The target was a four helix bundle protein from unclassified Candidatus Naiadarchaeales.

Target sequence: MQDYKNLEVYNEAKKLALEIYRITLNFPREEIFGIVQQLRRAALSVGANIAEGSGRKSNSDFLRFLHNSMGSLKEIEHFLVISSELNYLKQIEFMSLHNRLEKVSKMLNSFMQKVAAATNH

Starting minibinder: MPLTPAEREFVRRVFDGIYVGRGGSFADVAERAIRRASGRLASPAFEDLLRRIFRSPAFQRRLRELAGEQPDRAELREQFVDLVEEFVARRQ

A model of the two together, with the target as the first chain:
Amino acid sequence: MQDYKNLEVYNEAKKLALEIYRITLNFPREEIFGIVQQLRRAALSVGANIAEGSGRKSNSDFLRFLHNSMGSLKEIEHFLVISSELNYLKQIEFMSLHNRLEKVSKMLNSFMQKVAAATNH
Amino acid sequence: MPLTPAEREFVRRVFDGIYVGRGGSFADVAERAIRRASGRLASPAFEDLLRRIFRSPAFQRRLRELAGEQPDRAELREQFVDLVEEFVARRQ
């Protein structure tokens, strides 16, 4: 299952993570080990769980990792809301990231349904 | 009904304030931008119409979608003006 790099949801999760890295460069320096670290960790975790799950022998295991990716997407949402309320983000930046987050969430949910269906044959 | 040239310029000035605005609420950022741009370009009635449009979930969803395509500032500004014109027309 080397094909995780060809998965659309993986590539969109990667784009989201890269955008979060770019945006958080503008956060206050005192947040480097605070919200910046937490937000970047959660962002990387989405793609990392997809990649790790794709290497598992069963679709049931794959689904467990995909659920972890969904959890990380919710964590990202939380940190973005907090970042916006702390005035670390322009409203337009928040809207852009939130839209991309929703896109990844919908794609991941759809992909999980496909993996679940393959499990049932 | 198209916006007048003055109304379009006012909306562009409001966008400039929105674009740099920070905070947890779009409606609050937009309100500050309207107040900063307030003057001869738009009537109080037009400003109130913009407030209603900017509080609309439908307008905010459309703007979020435009921003999500990551246009540059100049591109987003004109998209914003066109979107406002669309919502003004819908209320006629």
């Amino acid at each position: 299952m080397q094909d995780y790099k060809n998965l659309e949801v993986y590539n969109e999760a990667k784009k989201l993570a890269l955008e979060i890295y770019r945006i958080t460069l503008n956060f206050p320096r005192e947040e480097i080990f605070g919200i910046v670290q937490q937000l970047r960790r959660a962002a990387l975790s989405v793609g990392a769980n997809i990649a790790e799950g794709s290497g598992r022998k069963s679709n049931s295991d794959f689904l467990r990792f995909l659920h972890n990716s969904m959890g990380s997407l919710k964590e990202i949402e939380h940190f973005l809301v907090i970042s916006s309320e702390l005035n670390y983000l322009k409203q337009i930046e928040f809207m852009s990231l939130h839209n991309r987050l929703e896109k990844v969430s919908k794609m991941l949910n759809s992909f999980m349904q496909k993996v679940a269906a393959a499990t049932n044959h | 009904m198209p916006l007048t040239p003055a109304e379009r310029e006012f909306v562009r000035r409001v966008f400039d304030g929105i674009y740099v605005g920070r905070g947890g609420s779009f409606a609050d950022v937009a309100e500050r931008a309207i107040r900063r741009a307030s003057g001869r370009l738009a009537s109080p009635a037009f400003e109130d119409l913009l407030r209603r449009i900017f509080r609309s979930p439908a307008f905010q969803r459309r703007l979020r979608e435009l921003a999500g395509e990551q246009p540059d500032r100049a591109e987003l500004r004109e998209q914003f003006v066109d979107l406002v014109e669309e919502f003004v027309a819908r209320r006629q």

None of these binders was made or assayed, and every structure and binding effect described here is a prediction.

## Step 1: R64E

Binder Arg64, in helix 4, lay against target Met95 and Asn99. The predicted affinity conferred by R64E exceeded that of the starting design, and the variant became the incumbent, the best design so far.

Glu64 kept the Met95 contact and hydrogen-bonded to target His98. That bond probably outweighed the nearby negative charge of target Glu102 and the loss of binder Val29's contact with target Gln91.

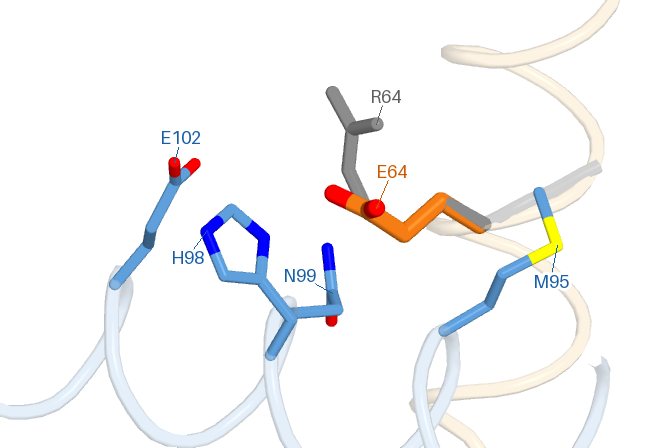
R64E beside target Met95, His98, Asn99 and Glu102, with the old side chain gray, the new one orange and target residues blue. The close-ups each come from a single predicted structure, whose polar contacts are dashed; the discussion ignores those that don't recur across predictions.

## Step 2: Y19F/R22Q

Binder Tyr19, in helix 1, rested on target Ile92. Arg22, in the following loop, hydrogen-bonded to the backbone of target Asn87 and Tyr88 and leaned on Lys90. Following Y19F/R22Q, the binder was predicted to bind more weakly, so the incumbent stayed.

Phe19 still met Ile92, but Gln22 lost the bond to Tyr88. Arginine's longer reach may suit this stretch of backbone, although the mutations were not tested separately.

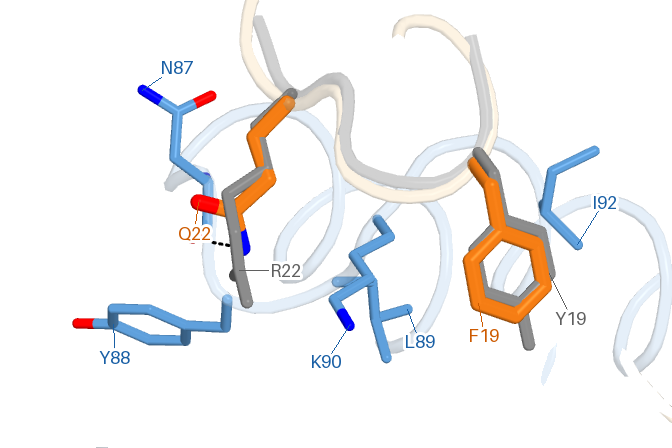
Y19F/R22Q with target Asn87, Tyr88, Lys90 and Ile92.

## Step 3: G24P/Q60Y

Binder Gly24, in the loop, only grazed target Gln91, and Gln60, in helix 4, only grazed target Met95. Introducing G24P/Q60Y increased the predicted affinity, and both mutations were carried forward.

Tyr60 settled against Met95, while Pro24 made only light contacts. Binder Gly23 and Phe26 gained backbone hydrogen bonds to Gln91, and Val29 replaced Phe26 in packing against it. Proline may have steadied the loop, and an aromatic ring suits methionine's greasy side chain. Either could account for the gain.

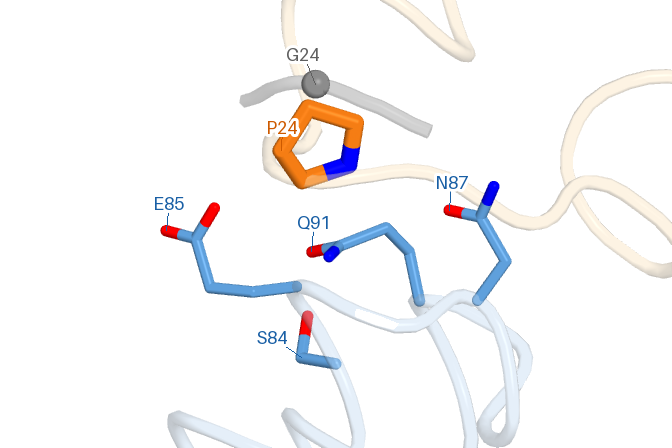
G24P near target Ser84, Glu85, Asn87 and Gln91.

## Step 4: G23T/Q70H

The backbone of binder Gly23 hydrogen-bonded to target Ser84, Asn87 and Gln91. Binder Gln70, just past helix 4, bonded to target Glu19 and lay against Arg100. With G23T/Q70H, the modelled complex was far less stable than the incumbent's.

Thr23 lost glycine's bonds, and His70 found no lasting partner. Binder Phe26 also lost its bond to Gln91, and binder Glu69 its salt bridge to target Lys103. A branched residue may not allow the loop shape that glycine adopts, but both sites suffered.

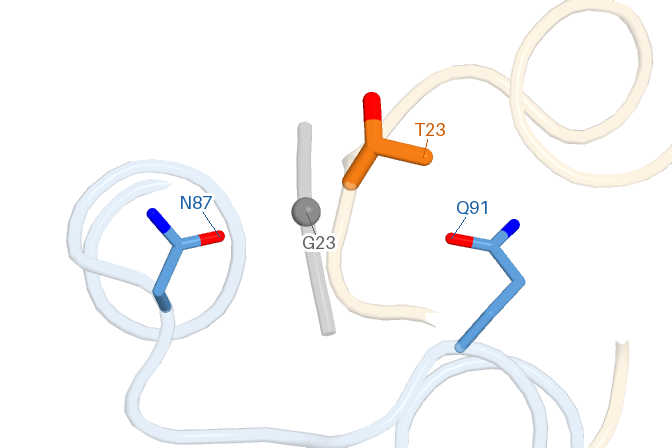
G23T beside target Asn87 and Gln91.

## Step 5: A67Q

Binder Ala67, in helix 4, sat against target Ser96 and hydrogen-bonded to it through the backbone. With A67Q, predicted binding came out far weaker than for the incumbent.

Gln67 touched target Ile92, Met95 and Ser96 and bonded to the Ile92 backbone. However, the Ser96 bond disappeared, as did binder Ile18's contact with Ile92 and Glu69's salt bridge. The longer side chain probably crowded a close-fitting spot, gaining local contacts at the expense of others.

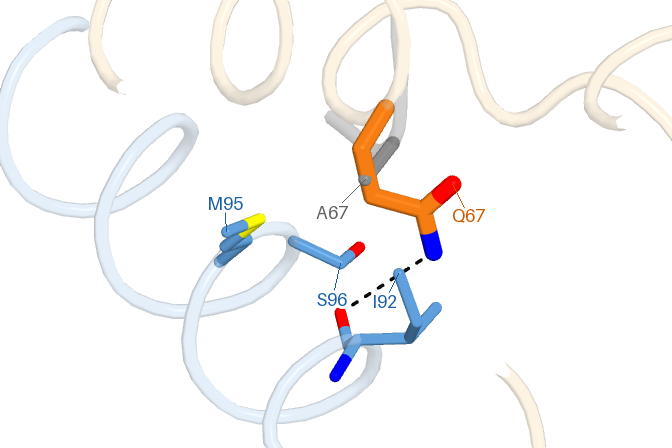
A67Q with target Ile92, Met95 and Ser96.

## Step 6: L63F/Q70E

Binder Leu63, in helix 4, contacted target Met95, while Gln70 spanned target Glu19 and Arg100. The computed affinity conferred by L63F/Q70E trailed that of the incumbent.

Phe63 reached target Ile92 as well as Met95, but binder Ile18 lost its hold on Ile92. Glu70 formed a salt bridge with Arg100 while placing its negative charge near Glu19. Neutral glutamine may fit better between opposite charges, and the larger ring may also have disturbed the packing.

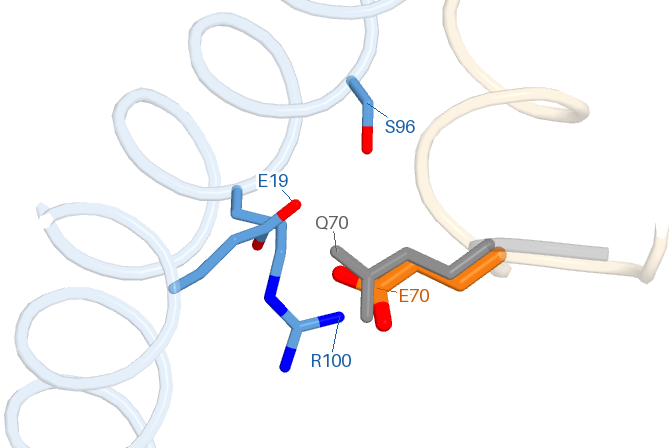
Q70E with target Glu19, Ser96 and Arg100.

## Step 7: G68A/Q70E

Binder Gly68, in helix 4, brushed target Ser96, Asn99 and Arg100, and Gln70 held its bond to target Glu19. Following G68A/Q70E, the binder was expected to bind more weakly than the incumbent.

Ala68 met Asn99 and made a backbone bond to Arg100. Glu70 formed salt bridges with the target's Arg22 and Arg100 but again faced Glu19. Binder Tyr19 lost target Ile92, and Glu69 lost target Lys103. The new salt bridges apparently could not offset these losses and the repulsion.

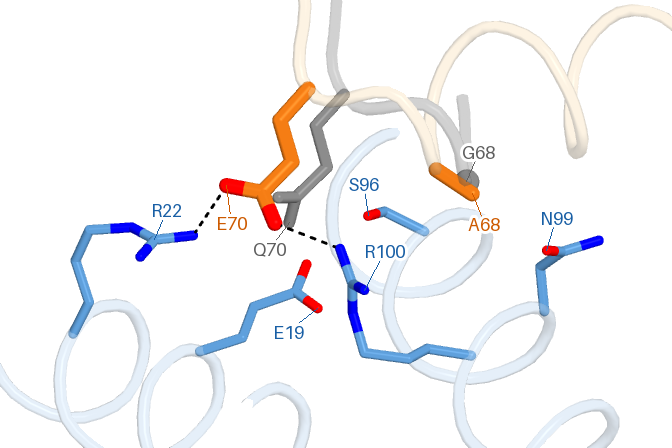
G68A/Q70E among target Glu19, Arg22, Ser96, Asn99 and Arg100.

## Step 8: A37V/R77E

Neither binder Ala37, in helix 2, nor Arg77, in helix 5, made sustained contact with the target. Introducing A37V/R77E increased the predicted affinity, and this variant became the incumbent.

The new residues also stayed clear of the target, though binder Ala67 gained a contact with target Met95. The contacts do little to explain the result. An indirect effect on the binder's fold or overall charge is possible.

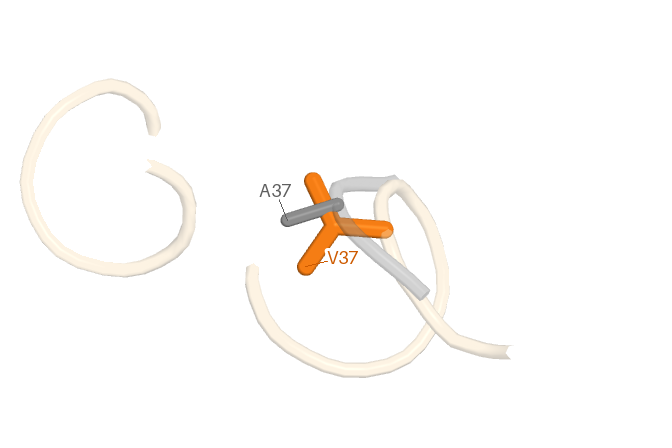
A37V, with no target residue close enough to be drawn.

## Step 9: P24F/G68A

Binder Pro24 lightly touched target Ser84, Glu85, Asn87 and Gln91, while Gly68 skimmed target Ser96, Asn99 and Arg100. With P24F/G68A, the complex was predicted to be much less stable, and the incumbent was kept.

Phe24 spread over target Val81, Ser84, Glu85 and Phe94 and made a backbone bond to Gln91, while Ala68 met Asn99. Yet binder Ile18 and Tyr19 both left target Ile92, and Gly23 lost its Gln91 bond. Added bulk at either site may have pushed the binder out of position.

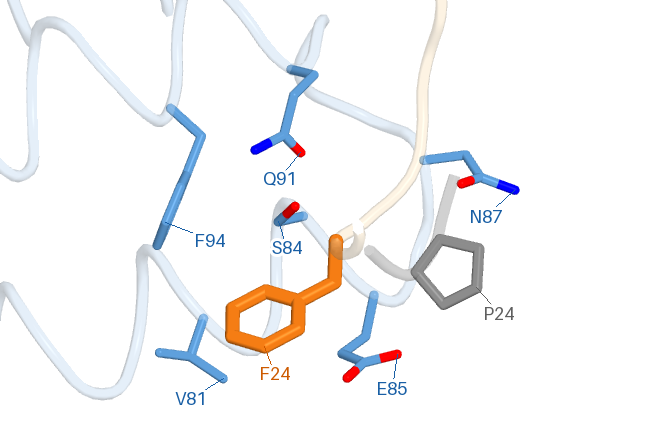
P24F with target Val81, Ser84, Glu85, Gln91 and Phe94.

## Step 10: V20R/L76V

Binder Val20, in helix 1, made slight contact with target Lys90, and Leu76, in helix 5, rested on target Ile92. With V20R/L76V, computed binding came out much weaker than for the incumbent.

Val76 no longer reached Ile92, and Arg20 added no firm contact. Binder Arg22 now lay near the like charge of Lys90, and Glu69's salt bridge was lost. Both the missing hydrophobic contact and the extra positive charge are plausible causes.

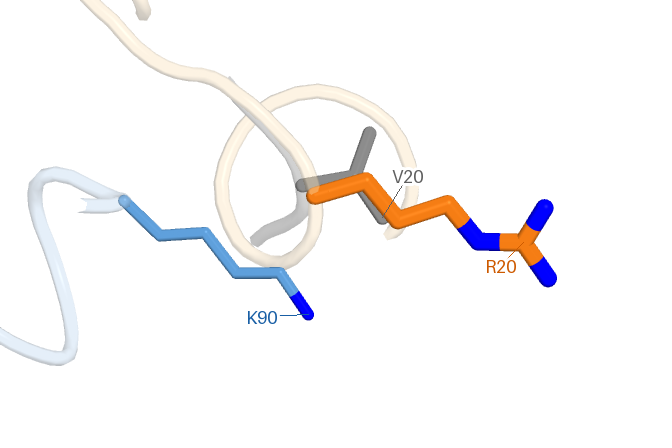
V20R beside target Lys90.

## Step 11: F26L/L63P

Binder Phe26, in helix 2, made a backbone bond to target Gln91, and Leu63 lay against target Met95. The predicted affinity conferred by F26L/L63P fell far below that of the incumbent.

The variant could not be placed reliably on the target, so its contacts are unknown. Proline lacks the backbone NH that a helix needs and may have distorted helix 4, though removing the Phe26 ring could also have mattered.

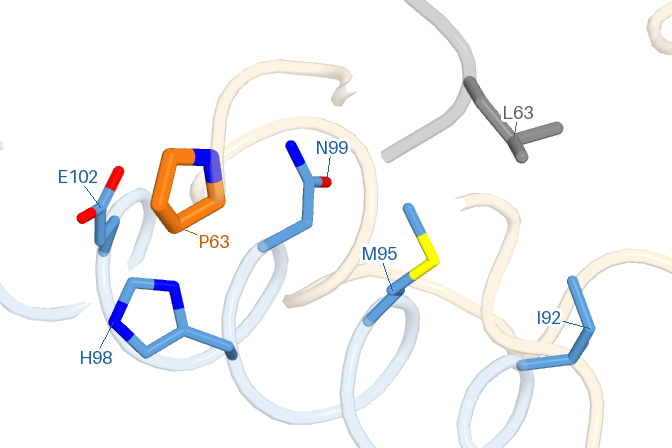
L63P laid onto the earlier design's pose, with target Ile92, Met95, His98, Asn99 and Glu102.

## Step 12: E64G/L76Y

Binder Glu64 contacted target Met95 and Asn99 and bonded to His98, while Leu76 touched target Ile92. Following E64G/L76Y, the binder was predicted to bind far more weakly than the incumbent.

Tyr76 kept the Ile92 contact, but Gly64 lost the His98 bond and scarcely met the target. Binder Glu69 and Gln70 also lost target Lys103 and Arg100, respectively. Glycine removes a useful side chain and tends to loosen helices, a likely explanation, although tyrosine's bulk may have contributed.

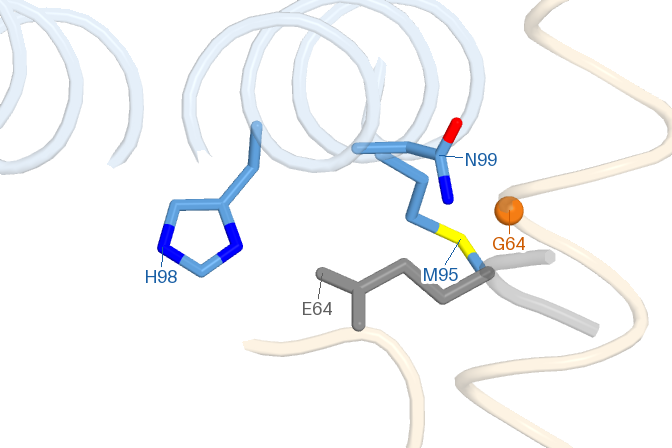
E64G with target Met95, His98 and Asn99.

## Step 13: V20T/F26Y

Binder Val20 grazed target Lys90, and the Phe26 backbone bonded to target Gln91. Introducing V20T/F26Y decreased the predicted affinity, so neither mutation was kept.

Thr20 remained peripheral. Tyr26 lay against Gln91 and target Met95 but lacked the backbone bond, and binder Ile18 and Arg22 lost packing against target Ile92 and Asn87, respectively. Accommodating the new hydroxyl groups may have shifted the intervening loop.

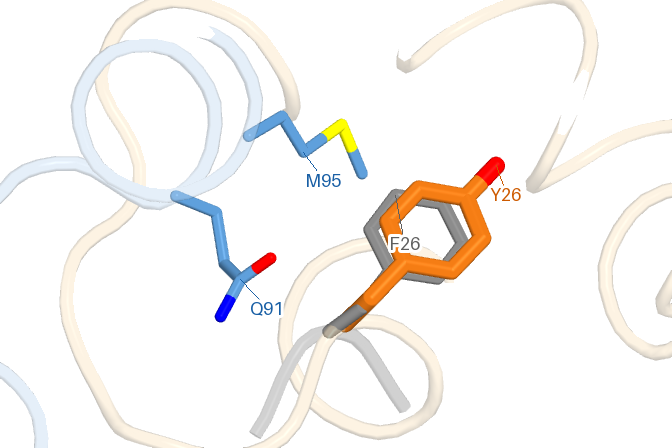
F26Y beside target Gln91 and Met95.

## Step 14: G68H

Binder Gly68 lay close to target Ser96, Asn99 and Arg100 with little direct contact. With G68H, the modelled complex was far less stable than the incumbent's.

His68 bonded to Asn99 and pressed against it and Arg100. Meanwhile, binder Ile18 and Tyr19 lost target Ile92, and Ala67 lost target Met95. This lone mutation suggests that glycine lets helix 4 sit close to the target, consistent with both variants that carried Ala68.

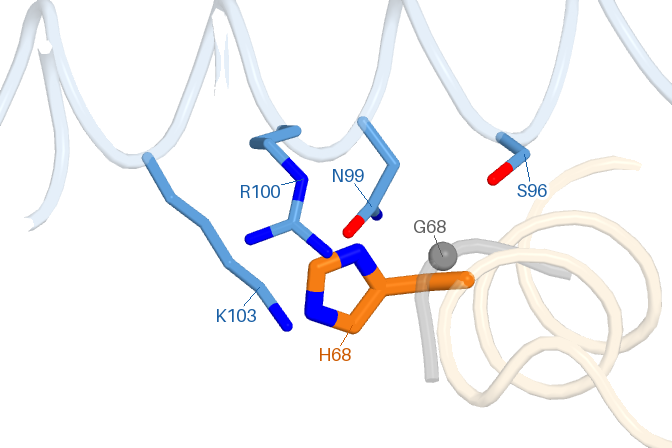
G68H with target Ser96, Asn99, Arg100 and Lys103.

## Step 15: S25I/L63Y

Binder Ser25, in the loop, brushed target Gln91, and Leu63 contacted target Met95. With S25I/L63Y, predicted binding came out far weaker than for the incumbent.

No trustworthy binding arrangement emerged, so contacts cannot explain the loss. Tyrosine may be too large or polar for leucine's place, or isoleucine may have upset the loop.

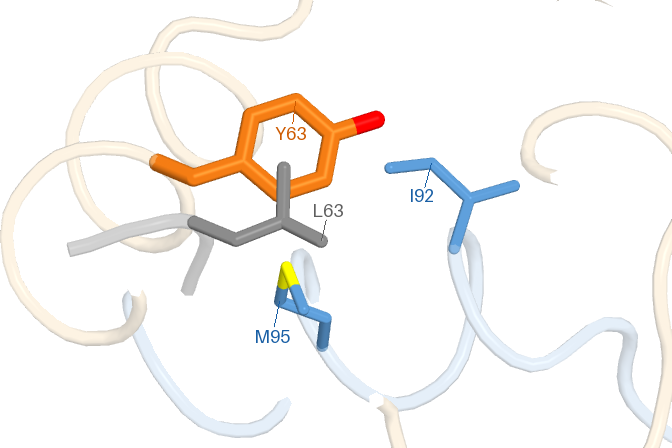
L63Y with target Ile92 and Met95.

## Step 16: A67L/Q70N

Binder Ala67 nestled against target Met95 and Ser96, and Gln70 linked target Glu19 and Arg100. The expected affinity conferred by A67L/Q70N trailed that of the incumbent.

Leu67 kept the backbone bond to Ser96 and also reached target Ile92, but binder Leu76 lost that residue and Glu69 lost its salt bridge. The shorter Asn70 bonded to Ser96 in place of Glu19. Crowding at position 67, as suspected with glutamine, and reduced reach at position 70 could both have contributed.

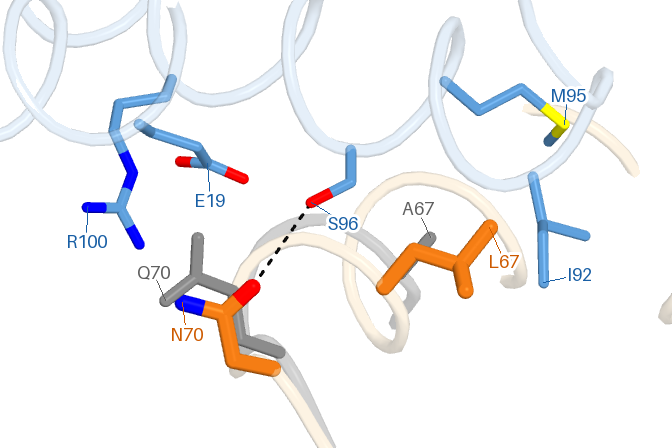
A67L/Q70N among target Glu19, Ile92, Met95, Ser96 and Arg100.

## The resulting design

The best design came from step 8 and carried G24P/A37V/Q60Y/R64E/R77E. It was predicted to bind far better than the starting design, with a confidently modelled interface.

Final sequence: MPLTPAEREFVRRVFDGIYVGRGPSFADVAERAIRRVSGRLASPAFEDLLRRIFRSPAFYRRLEELAGEQPDRAELEEQFVDLVEEFVARRQ

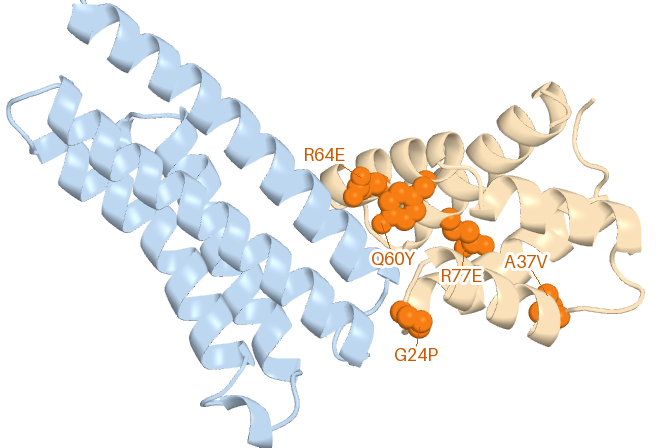
The whole final complex, with the target pale blue, the binder pale orange and side chains that differ from the start as orange spheres.

The predictions favored hydrophobic cover for target Ile92, supplied by binder Ile18, Tyr19 and Leu76, and for target Met95, supplied by Tyr60, Leu63 and Ala67. They also favored a binder loop whose backbone bonded to target Asn87 and Gln91, with glycine at 23, proline at 24 and Phe26 just beyond. Binder Arg22 provided the reach to bond to the backbone of target Asn87 and Tyr88.

Among the polar contacts, the predictions favored binder Glu64 for target His98, Glu69 for target Lys103, and neutral Gln70 between target Glu19 and Arg100. The preferences at positions 64, 67 and 68 rest on single mutations, while the others are less certain because they come from paired mutations or contacts alone.

The models argued against enlarging binder Ala67 or Gly68 and, more tentatively, against replacing Leu63, shortening Leu76 or placing an acid beside target Glu19. Larger side chains often gained contacts of their own while existing ones, especially around Ile92, were lost and predicted binding weakened.